# Reading an antibody interface with a CENP-V/GFA domain

The target is a CENP-V/GFA domain-containing protein from Hyphomicrobiales: MTERIETAGCFCGAIRAECRGEPFWINYDHDDDCRRAIGGPLTVWIGYRPEQFNIVQGMVKTYSKTPGVVRSFCGRCGSSIGYHDDGIPDEQYLTIGFF

The starting binder is an antibody Fv: VH: EVQLQQSGPELVQPGASVKISCKTSGYDITKYAMHWVKQSHGKSLEWIGGIYLRYGKTSYKQSFKDKATLTVDKSSSTAYMELNSLTSEDSAVYYCATVRLRYWGQGTLVTVSA VL: DILLTQSPAILSVSPGERVSFSCRASQSVFYLLHWFQQRINGSPRLLIEYASSLASGIPSRFSGSGSGTDFTLTINSVESEDIADYYCQQGGQYPLTFGSGTKLEIK

This is the structural model for those sequences.
């Protein structure tokens, strides 16, 4: 069976990534921090294990408001990419808009 | 300013137990994982485990599951690691670290002598 | 467990030289790779978090790059105070793991 490969990128194209296999979780998020961080009424988080994902071009920037949680984004265009919580290290969440 | 102050060095006999303290200040100990790391002389760093009160989780590297016990006393903002059944292989410097391993204690030397 | 392989074990350079430290992971850790400095008798000091983000208070001569399995720490002009051991550490899976380290020596 051929493994699913998804491609992803930020708005300006400076960051490109590939993701292998299936996500473990897809979740809608209306939380206040999410709405403020994304600039929208909600986002869809797509959960992958870190080993499924690789940045093939560019480097993310990071920001942390909540201790232990980091959000990543493109430093050139501001596109929101994902978040990660160090208390659940094997869960990497990415915005649906990144795909 | 976040500070982690560990208890002083321990010289112990084989088979004994030791309890290392890590007193924290400058942040809320209940909101970040507290990690413990072993470093044998001249060797790399080895993660022992972490305790994350926010999620009610305590996790251990498999090799330390029966060796180490992690606890936190919220009222004193102090994390503890107890090592049991000590052998010479447990002689090392032990660190506590928190906030994505950004802040580290000064280390506690444990020496297990015959 | 994710194995982090650092190479070389020892780097010997002159002051002012550019030096790079390599860390290779046995499986992808995305960008969840961090770099630490440890001087003799000191605690580890965070230099780079999330592959490329410079930690607070760290000089700009330090930089990081990479993602997935291959990561690099770079000092663009080595100073004598940079004599230390350097470790990579992955934060993408428990157990957290560290590389075996690279010792930086100044000629």
């Amino acid at each position: 069976m051929t493994e699913r490969i998804e491609t992803a990128g930020c708005f300006c194209g400076a960051i490109r990534a590939e993701c292998r296999g299936e996500p473990f979780w897809i979740n809608y998020d209306h939380d206040d921090d999410c709405r403020r961080a994304i600039g929208g009424p909600l986002t869809v988080w797509i959960g992958y294990r870190p080993e499924q994902f690789n940045i093939v071009q560019g480097m993310v920037k990071t920001y942390s408001k909540t201790p232990g949680v980091v959000r990543s984004f493109c430093g050139r265009c501001g596109s929101s990419i994902g978040y990660h919580d160090d208390g659940i290290p094997d869960e990497q969440y990415l915005t649906i808009g990144f795909f | 300013e976040v500070q982690l102050q560990q208890s002083g060095p321990e010289l112990v006999q084989p088979g004994a137990s030791v309890k290392i303290s890590c007193k924290t200040s400058g942040y809320d100990i209940t909101k970040y994982a507290m990690h413990w790391v072993k470093q044998s002389h001249g060797k790399s760093l080895e993660w022992i485990g972490g305790i994350y009160l926010r999620y009610g989780k305590t996790s251990y590297k498999q090799s330390f599951k029966d060796k180490a016990t992690l606890t936190v006393d919220k009222s004193s903002s102090t994390a503890y690691m107890e090592l049991n059944s000590l052998t010479s292989e447990d002689s090392a410097v032990y660190y506590c670290a928190t906030v994505r391993l950004r802040y580290w204690g000064q280390g506690t030397l444990v020496t297990v002598s015959a | 467990d994710i194995l982090l392989t650092q190479s070389p074990a020892i780097l010997s350079v002159s002051p002012g030289e550019r030096v790079s430290f390599s860390c290779r992971a046995s499986q992808s850790v995305f960008y969840l790779l961090h770099w630490f400095q440890q001087r003799i008798n000191g605690s580890p000091r965070l230099l780079i978090e999330y592959a490329s983000s410079l930690a607070s208070g760290i000089p700009s001569r330090f930089s990081g790059s990479g993602s997935g399995t291959d990561f690099t720490l770079t000092i663009n002009s080595v100073e004598s105070e940079d004599i230390a051991d350097y470790y990579c550490q992955q934060g993408g899976q428990y157990p957290l793991t560290f590389g075996s380290g690279t010792k930086l020596e100044i000629k």

HC and LC mark the binder's heavy and light chains, and numbering runs sequentially along each chain shown, without an antibody numbering scheme. All structures and outcomes here are computed predictions, and none has been measured.

The heavy chain meets the target's loop from S64 to G68 and its acidic pair, D85 and D86. The light chain covers a largely nonpolar patch formed by target P50, F53, I55 and L94, and reaches across neighbouring strands to target T62, S72 and H84. Each round is compared with the reference, the best design so far.

## The heavy-chain loops and CDR-L1

Round 1 tests HC Y52R with LC V29I/L32F. In the starting design, HC Y52 rests against target G87, LC V29 grazes target P50, and LC L32 lies against target P50 and H84. The variant is predicted to engage the target far less strongly than the reference does.

The model cannot place it reliably, so there are no new contacts to read. Phenylalanine may crowd the space that leucine fills, or arginine may fit poorly beside target G87, but these possibilities cannot be separated. The mutations are dropped.

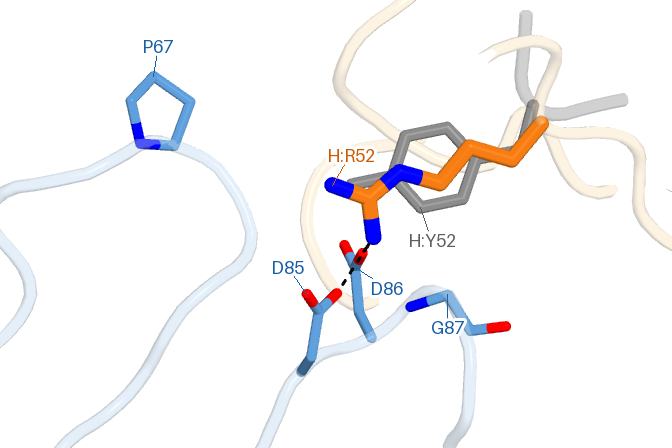
HC Y52R near target P67, D85, D86 and G87, with the old side chain gray, the new one orange and target residues blue. Dashes in these pictures mark polar contacts in a single prediction; only those that persist from model to model count as bonds in the text.

Round 2 pairs HC Y32W with LC V29I. HC Y32 sits against target P67, while LC V29 makes only its glancing contact with target P50. Adding this pair should make binding tighter.

HC W32 spreads over target T66, P67 and G68 and hydrogen-bonds to the backbone of P67, whereas LC I29 remains peripheral. Elsewhere, LC Y50 gains a hydrogen bond to target H84 and HC Y55 loses one to target D85. Aromatic rings pack well against proline, but neither mutation is isolated here, so the gain belongs to the pair. Both enter the reference.

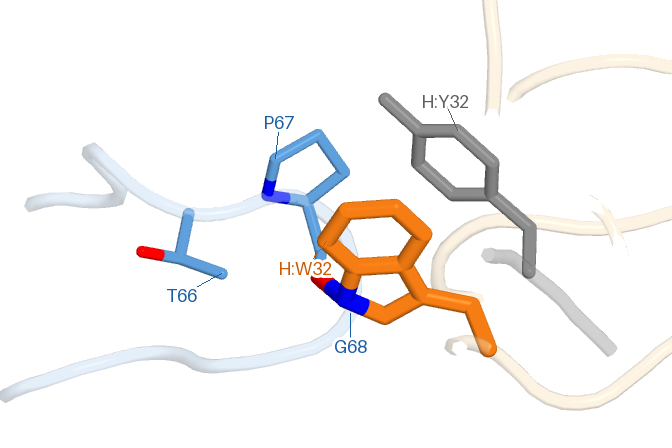
HC Y32W beside target T66, P67 and G68.

## The light-chain loops

Round 3 makes LC Q93G in CDR-L3, where the glutamine only brushes target P89 and D90. The model expects binding to fall sharply.

No dependable complex emerges, and such faint original contacts do not explain the loss. Glycine may loosen the loop, disturbing the backbone hydrogen bond between neighbouring LC G92 and target D90. A residue can matter without touching much, and LC Q93 stays.

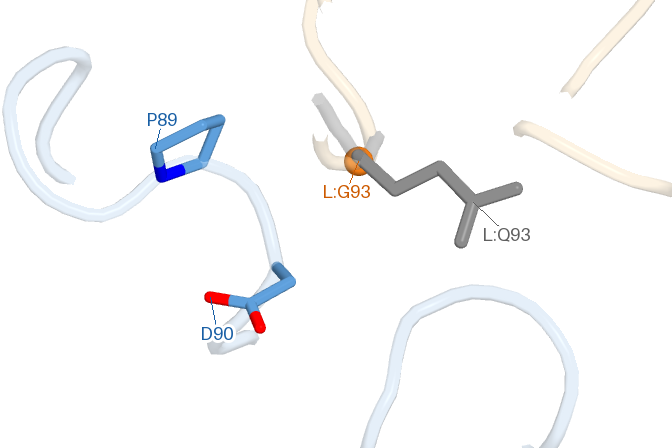
LC Q93G beside target P89 and D90.

Round 4 combines LC F30Y/G92P. LC F30 nestles among target P50, F53, N54, I55, Q92 and L94, and LC G92 makes that backbone bond to target D90. The pair may render the binder far less potent at binding than the reference.

Again the model settles on no trustworthy arrangement. Proline lacks a backbone NH and restricts loop geometry, which could break the bond to target D90. Tyrosine also brings a hydroxyl into a largely nonpolar patch. Either could be responsible, and neither is kept.

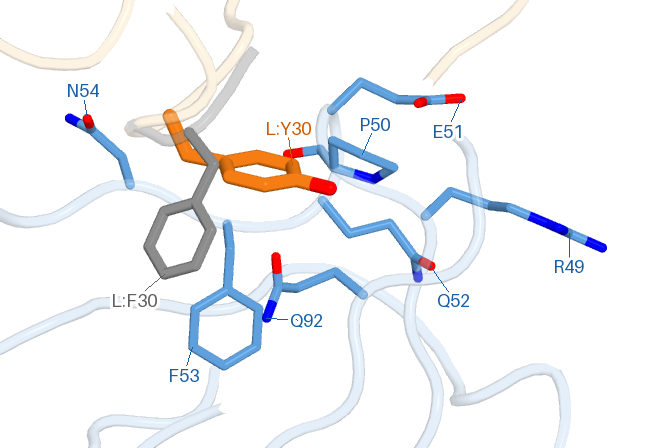
LC F30Y, laid onto the earlier design's pose, among target R49, P50, E51, Q52, F53, N54 and Q92.

Round 5 brings together HC K57F and LC S53Y. HC K57 has no stable partner on the target, while LC S53 touches and hydrogen-bonds to target T62. In the prediction, these mutations greatly weaken binding.

The variant's position on the target is uncertain. Serine forms its bond at short range, so tyrosine may carry the hydroxyl too far while adding bulk, although HC K57F could also contribute. The reference stands.

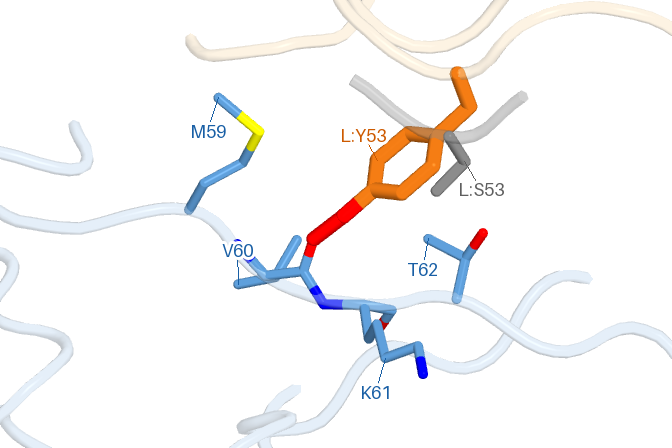
LC S53Y beside target M59, V60, K61 and T62.

## Around the target's P67

Round 6 tries HC W32F, replacing the ring that covers target T66 to G68 and bonds to the backbone of P67. We'd expect binding to be on par with the reference's.

Phenylalanine keeps the contacts with target P67 and G68 but gives up T66 and the hydrogen bond. This suggests that an aromatic face against the proline is enough and that the bond adds little. With no gain, HC W32 is retained.

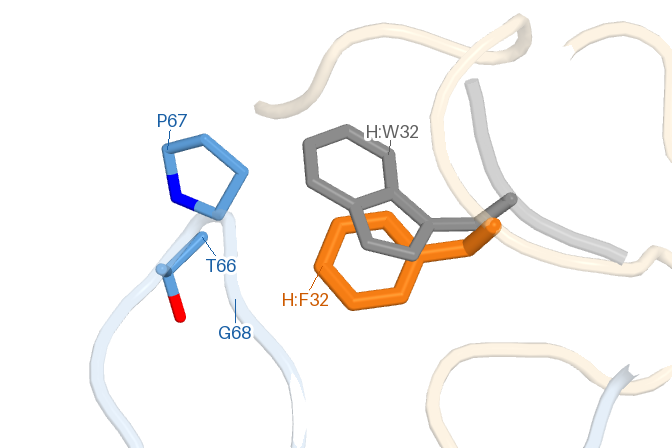
HC W32F against target T66, P67 and G68.

Round 7 makes HC V99P in CDR-H3, where valine leans on target P67. This variant is predicted to engage the target far more strongly than the reference does.

HC P99 touches both target P67 and D86. Around it, HC Y27 reaches target P67, HC Y55 recovers its bond to target D85, and HC K57 bonds to the backbone of target G87, though a few other contacts fade. Proline probably holds this short loop in a shape that suits the site, with the adjacent HC R100 set against the target. The mutation is carried forward.

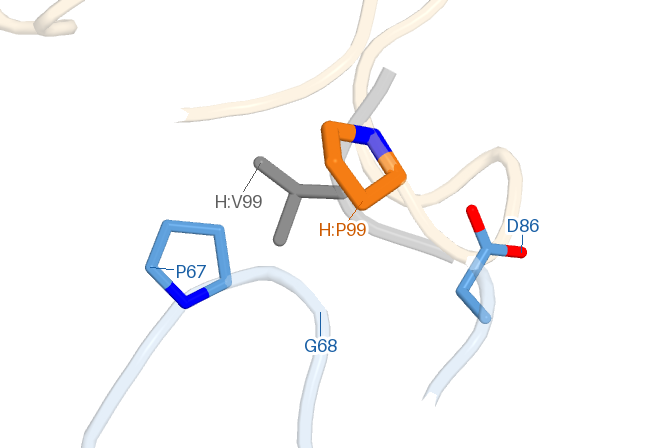
HC V99P near target P67, G68 and D86.

Round 8 joins HC W32Y to LC Q93N. HC W32 now lies against target T66 and P67, and LC Q93 still skims target P89 and D90. Adding these mutations should make binding much weaker.

Both replacements keep their predecessors' contacts, so the local picture explains little. However, HC R100 loses its bond to the backbone of target P67 and its contact with target V70, and HC P99 leaves target D86. Given round 3, LC position 93 is the likelier source, perhaps through a shift in loop shape. The pair is discarded.

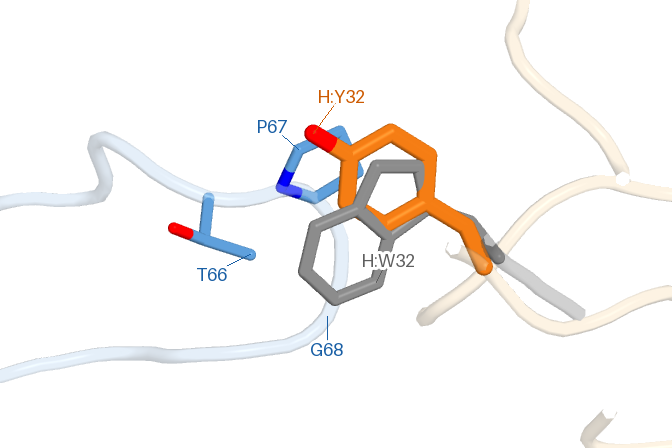
HC W32Y alongside target T66, P67 and G68.

## The target's strands and acidic pair

Round 9 removes a hydroxyl with LC Y31F. The tyrosine lies against target I55 and V60 and hydrogen-bonds to target S72. Here the model expects binding to fall.

Phenylalanine preserves the nonpolar contacts but cannot bond to target S72, and LC Y50 also loses its hold on target H84. The hydroxyl probably helps register the light chain on these strands, so LC Y31 stays.

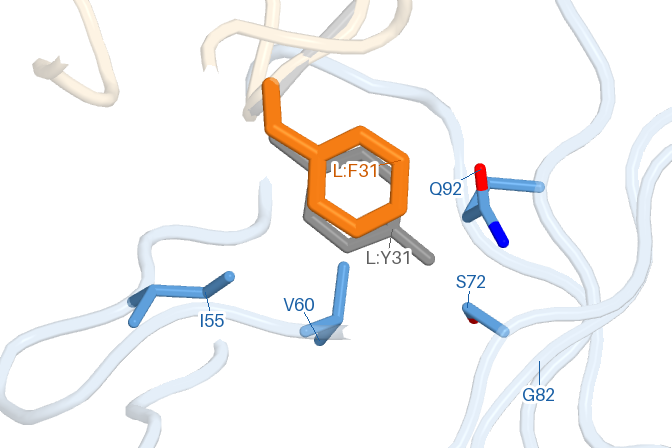
LC Y31F among target I55, V60, S72, G82 and Q92.

Round 10 tests HC Y52N with LC L32I/G92A. HC Y52 bonds to target D85 and touches G87, LC L32 meets target P50 and H84, and LC G92 bonds through its backbone to target D90. Together, the mutations may render the binder more potent at binding than the reference.

HC N52 hardly reaches target G87, but HC R54 now forms a salt bridge with target D85, and HC Y55 settles against target G87 and I88. LC I32 keeps leucine's partners, while LC A92 keeps the backbone bond and adds a contact with target P50. The smaller asparagine may make room for its neighbours, and alanine's methyl may fill a small gap. Credit cannot be divided, and all three join the reference.

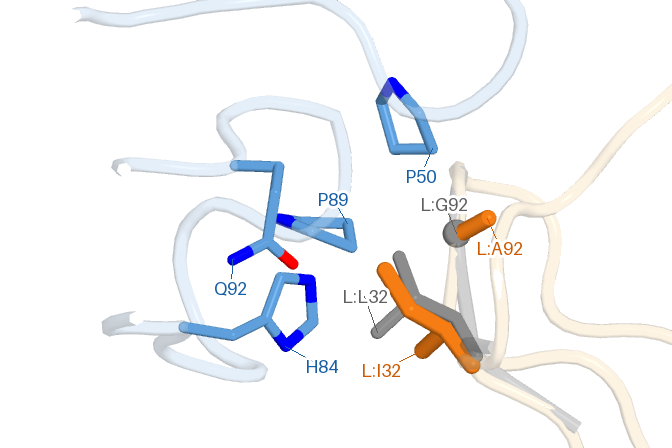
LC L32I/G92A near target P50, H84, P89 and Q92.

Round 11 combines HC P99H with LC S52F/S53H. HC P99 rests on target P67. LC S52 touches target M59 and bonds to the backbone of V60, and LC S53 bonds to target T62. The combination is predicted to weaken binding greatly.

HC H99 contacts target P67 and G68, and LC F52 contacts target M59 and V60, but LC H53 scarcely meets target T62. Both serine hydrogen bonds disappear, as do those from HC H35 to target D86 and from HC R100 to target S64. Extra bulk seems a poor trade for short polar links and proline's rigidity, though no single mutation can be blamed. None is kept.

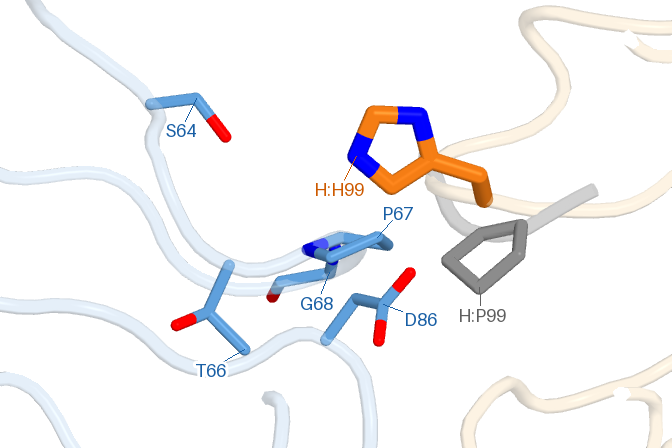
HC P99H near target S64, T66, P67, G68 and D86.

## The target's P50 patch and P67 loop

Round 12 makes LC S28G/F30P. LC S28 touches target E51, and LC F30 spans the patch from target P50 to L94. We'd expect this variant to bind about as well as the reference.

LC G28 just grazes target P50 and E51, and LC P30 keeps only target P50 and F53. Meanwhile LC Y31 gains a contact with target F53. That adjustment, or a stiffer loop, may offset the lost surface. The reference is unchanged.

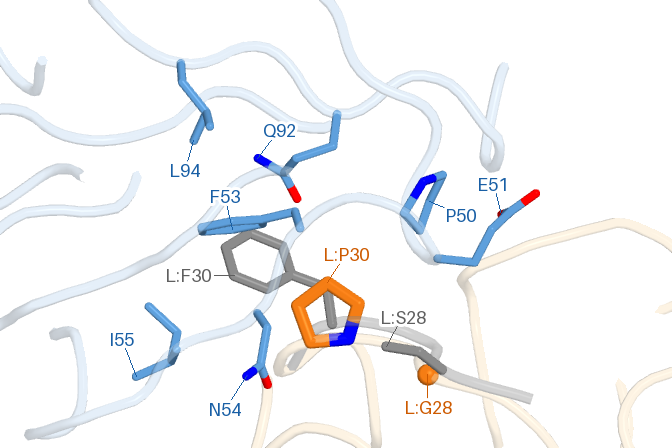
LC S28G/F30P by target P50, E51, F53, N54, I55, Q92 and L94.

Round 13 tests HC W32Y alone, where tryptophan covers target T66 and P67. The variant is predicted to engage the target as strongly as the reference does.

Tyrosine makes the same contacts, so the aromatics appear interchangeable here. This points further toward LC Q93N as the problem in round 8, although the reference has changed since then. HC W32 remains.

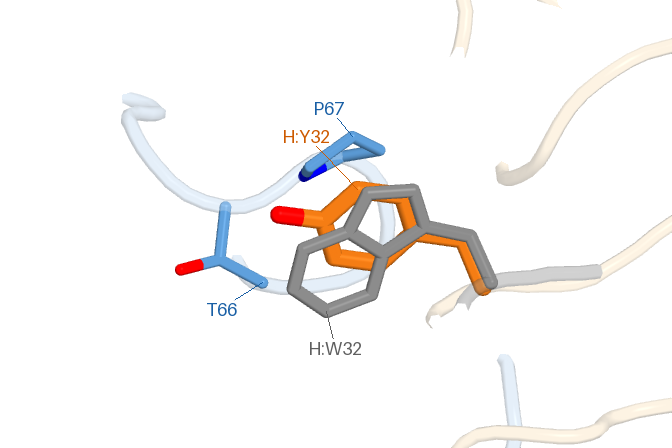
HC W32Y against target T66 and P67.

Round 14 pairs HC R54K with LC F30M. HC R54 forms the salt bridge to target D85, and LC F30 fills the nonpolar patch. Adding these mutations should leave binding about the same.

Lysine preserves the salt bridge, suggesting that either positive side chain can serve. Methionine keeps target P50, F53 and Q92 while releasing N54, I55 and L94. As in round 12, covering P50 and F53 seems sufficient. Neither mutation is adopted.

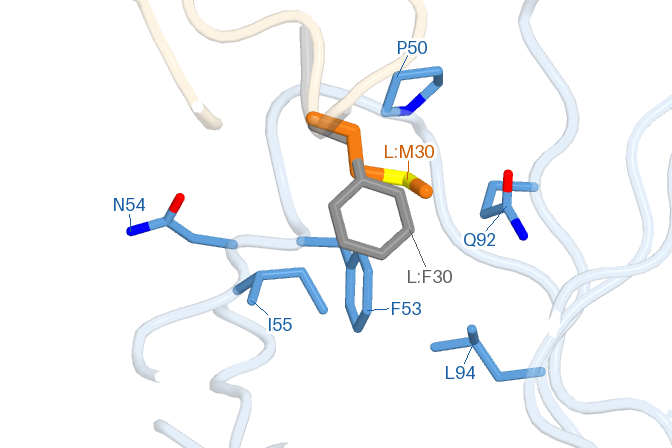
LC F30M among target P50, F53, N54, I55, Q92 and L94.

Round 15 combines HC W32Y with LC A92S. HC W32 lies on target T66 and P67, while LC A92 touches target P50 and bonds to the backbone of D90. The model expects binding to hold.

Both replacements reproduce these contacts. Serine is apparently small enough to fit and leaves the backbone free to bond, but it brings no advantage, so the reference stays.

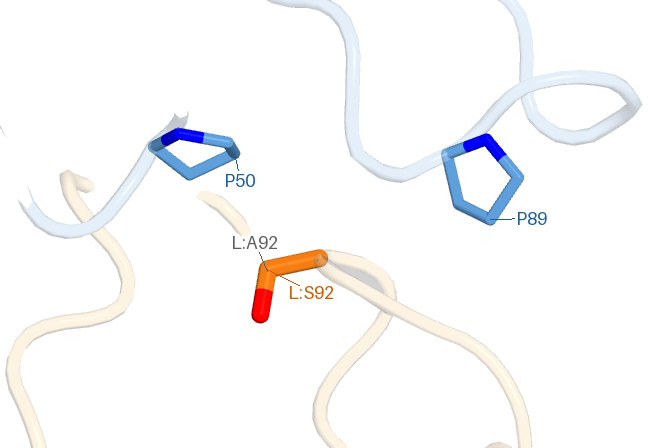
LC A92S near target P50 and P89.

## What the target wants

The best design is the one from round 10, carrying HC Y32W/Y52N/V99P and LC V29I/L32I/G92A. Its modelled interface is confident, and it is predicted to bind far better than the starting design.

Its sequence is: VH: EVQLQQSGPELVQPGASVKISCKTSGYDITKWAMHWVKQSHGKSLEWIGGINLRYGKTSYKQSFKDKATLTVDKSSSTAYMELNSLTSEDSAVYYCATPRLRYWGQGTLVTVSA VL: DILLTQSPAILSVSPGERVSFSCRASQSIFYILHWFQQRINGSPRLLIEYASSLASGIPSRFSGSGSGTDFTLTINSVESEDIADYYCQQGAQYPLTFGSGTKLEIK

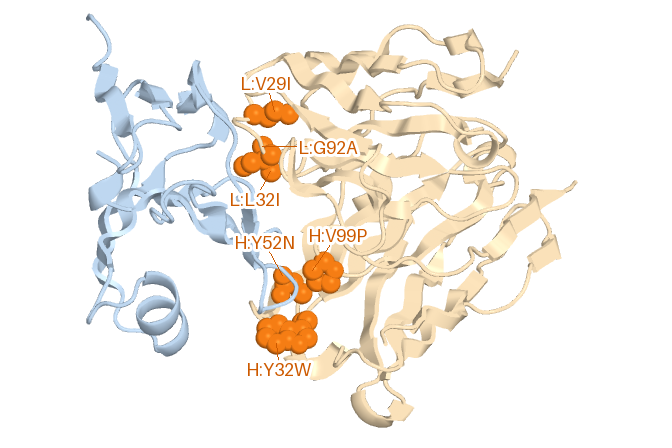
The final complex, with the target pale blue, the binder pale orange and side chains that differ from the start shown as orange spheres.

On the heavy chain, the predictions favor proline at HC 99, the clearest single gain, and an aromatic ring at HC 32, both against target P67. HC R100 links the target's S64 loop to D86. Target D85 is well served by arginine or lysine at HC 54 and by the hydroxyl of HC Y55, with a compact asparagine nearby at HC 52.

On the light chain, they favor tyrosine at LC 31 for target S72, serines at LC 52 and 53 for target V60 and T62, and a branched aliphatic residue at LC 32. LC 30 accepts several nonpolar side chains over target P50 and F53. LC 92 is best kept small, with its backbone bonded to target D90, and LC 93 is best left as glutamine.

The predictions argue against removing the LC Y31 hydroxyl or shortening LC Q93. With less certainty, since these were tested only in combinations, they also disfavor proline at LC 92, tyrosine at LC 30, arginine at HC 52, histidine at HC 99, and bulky rings at LC 32, 52 or 53.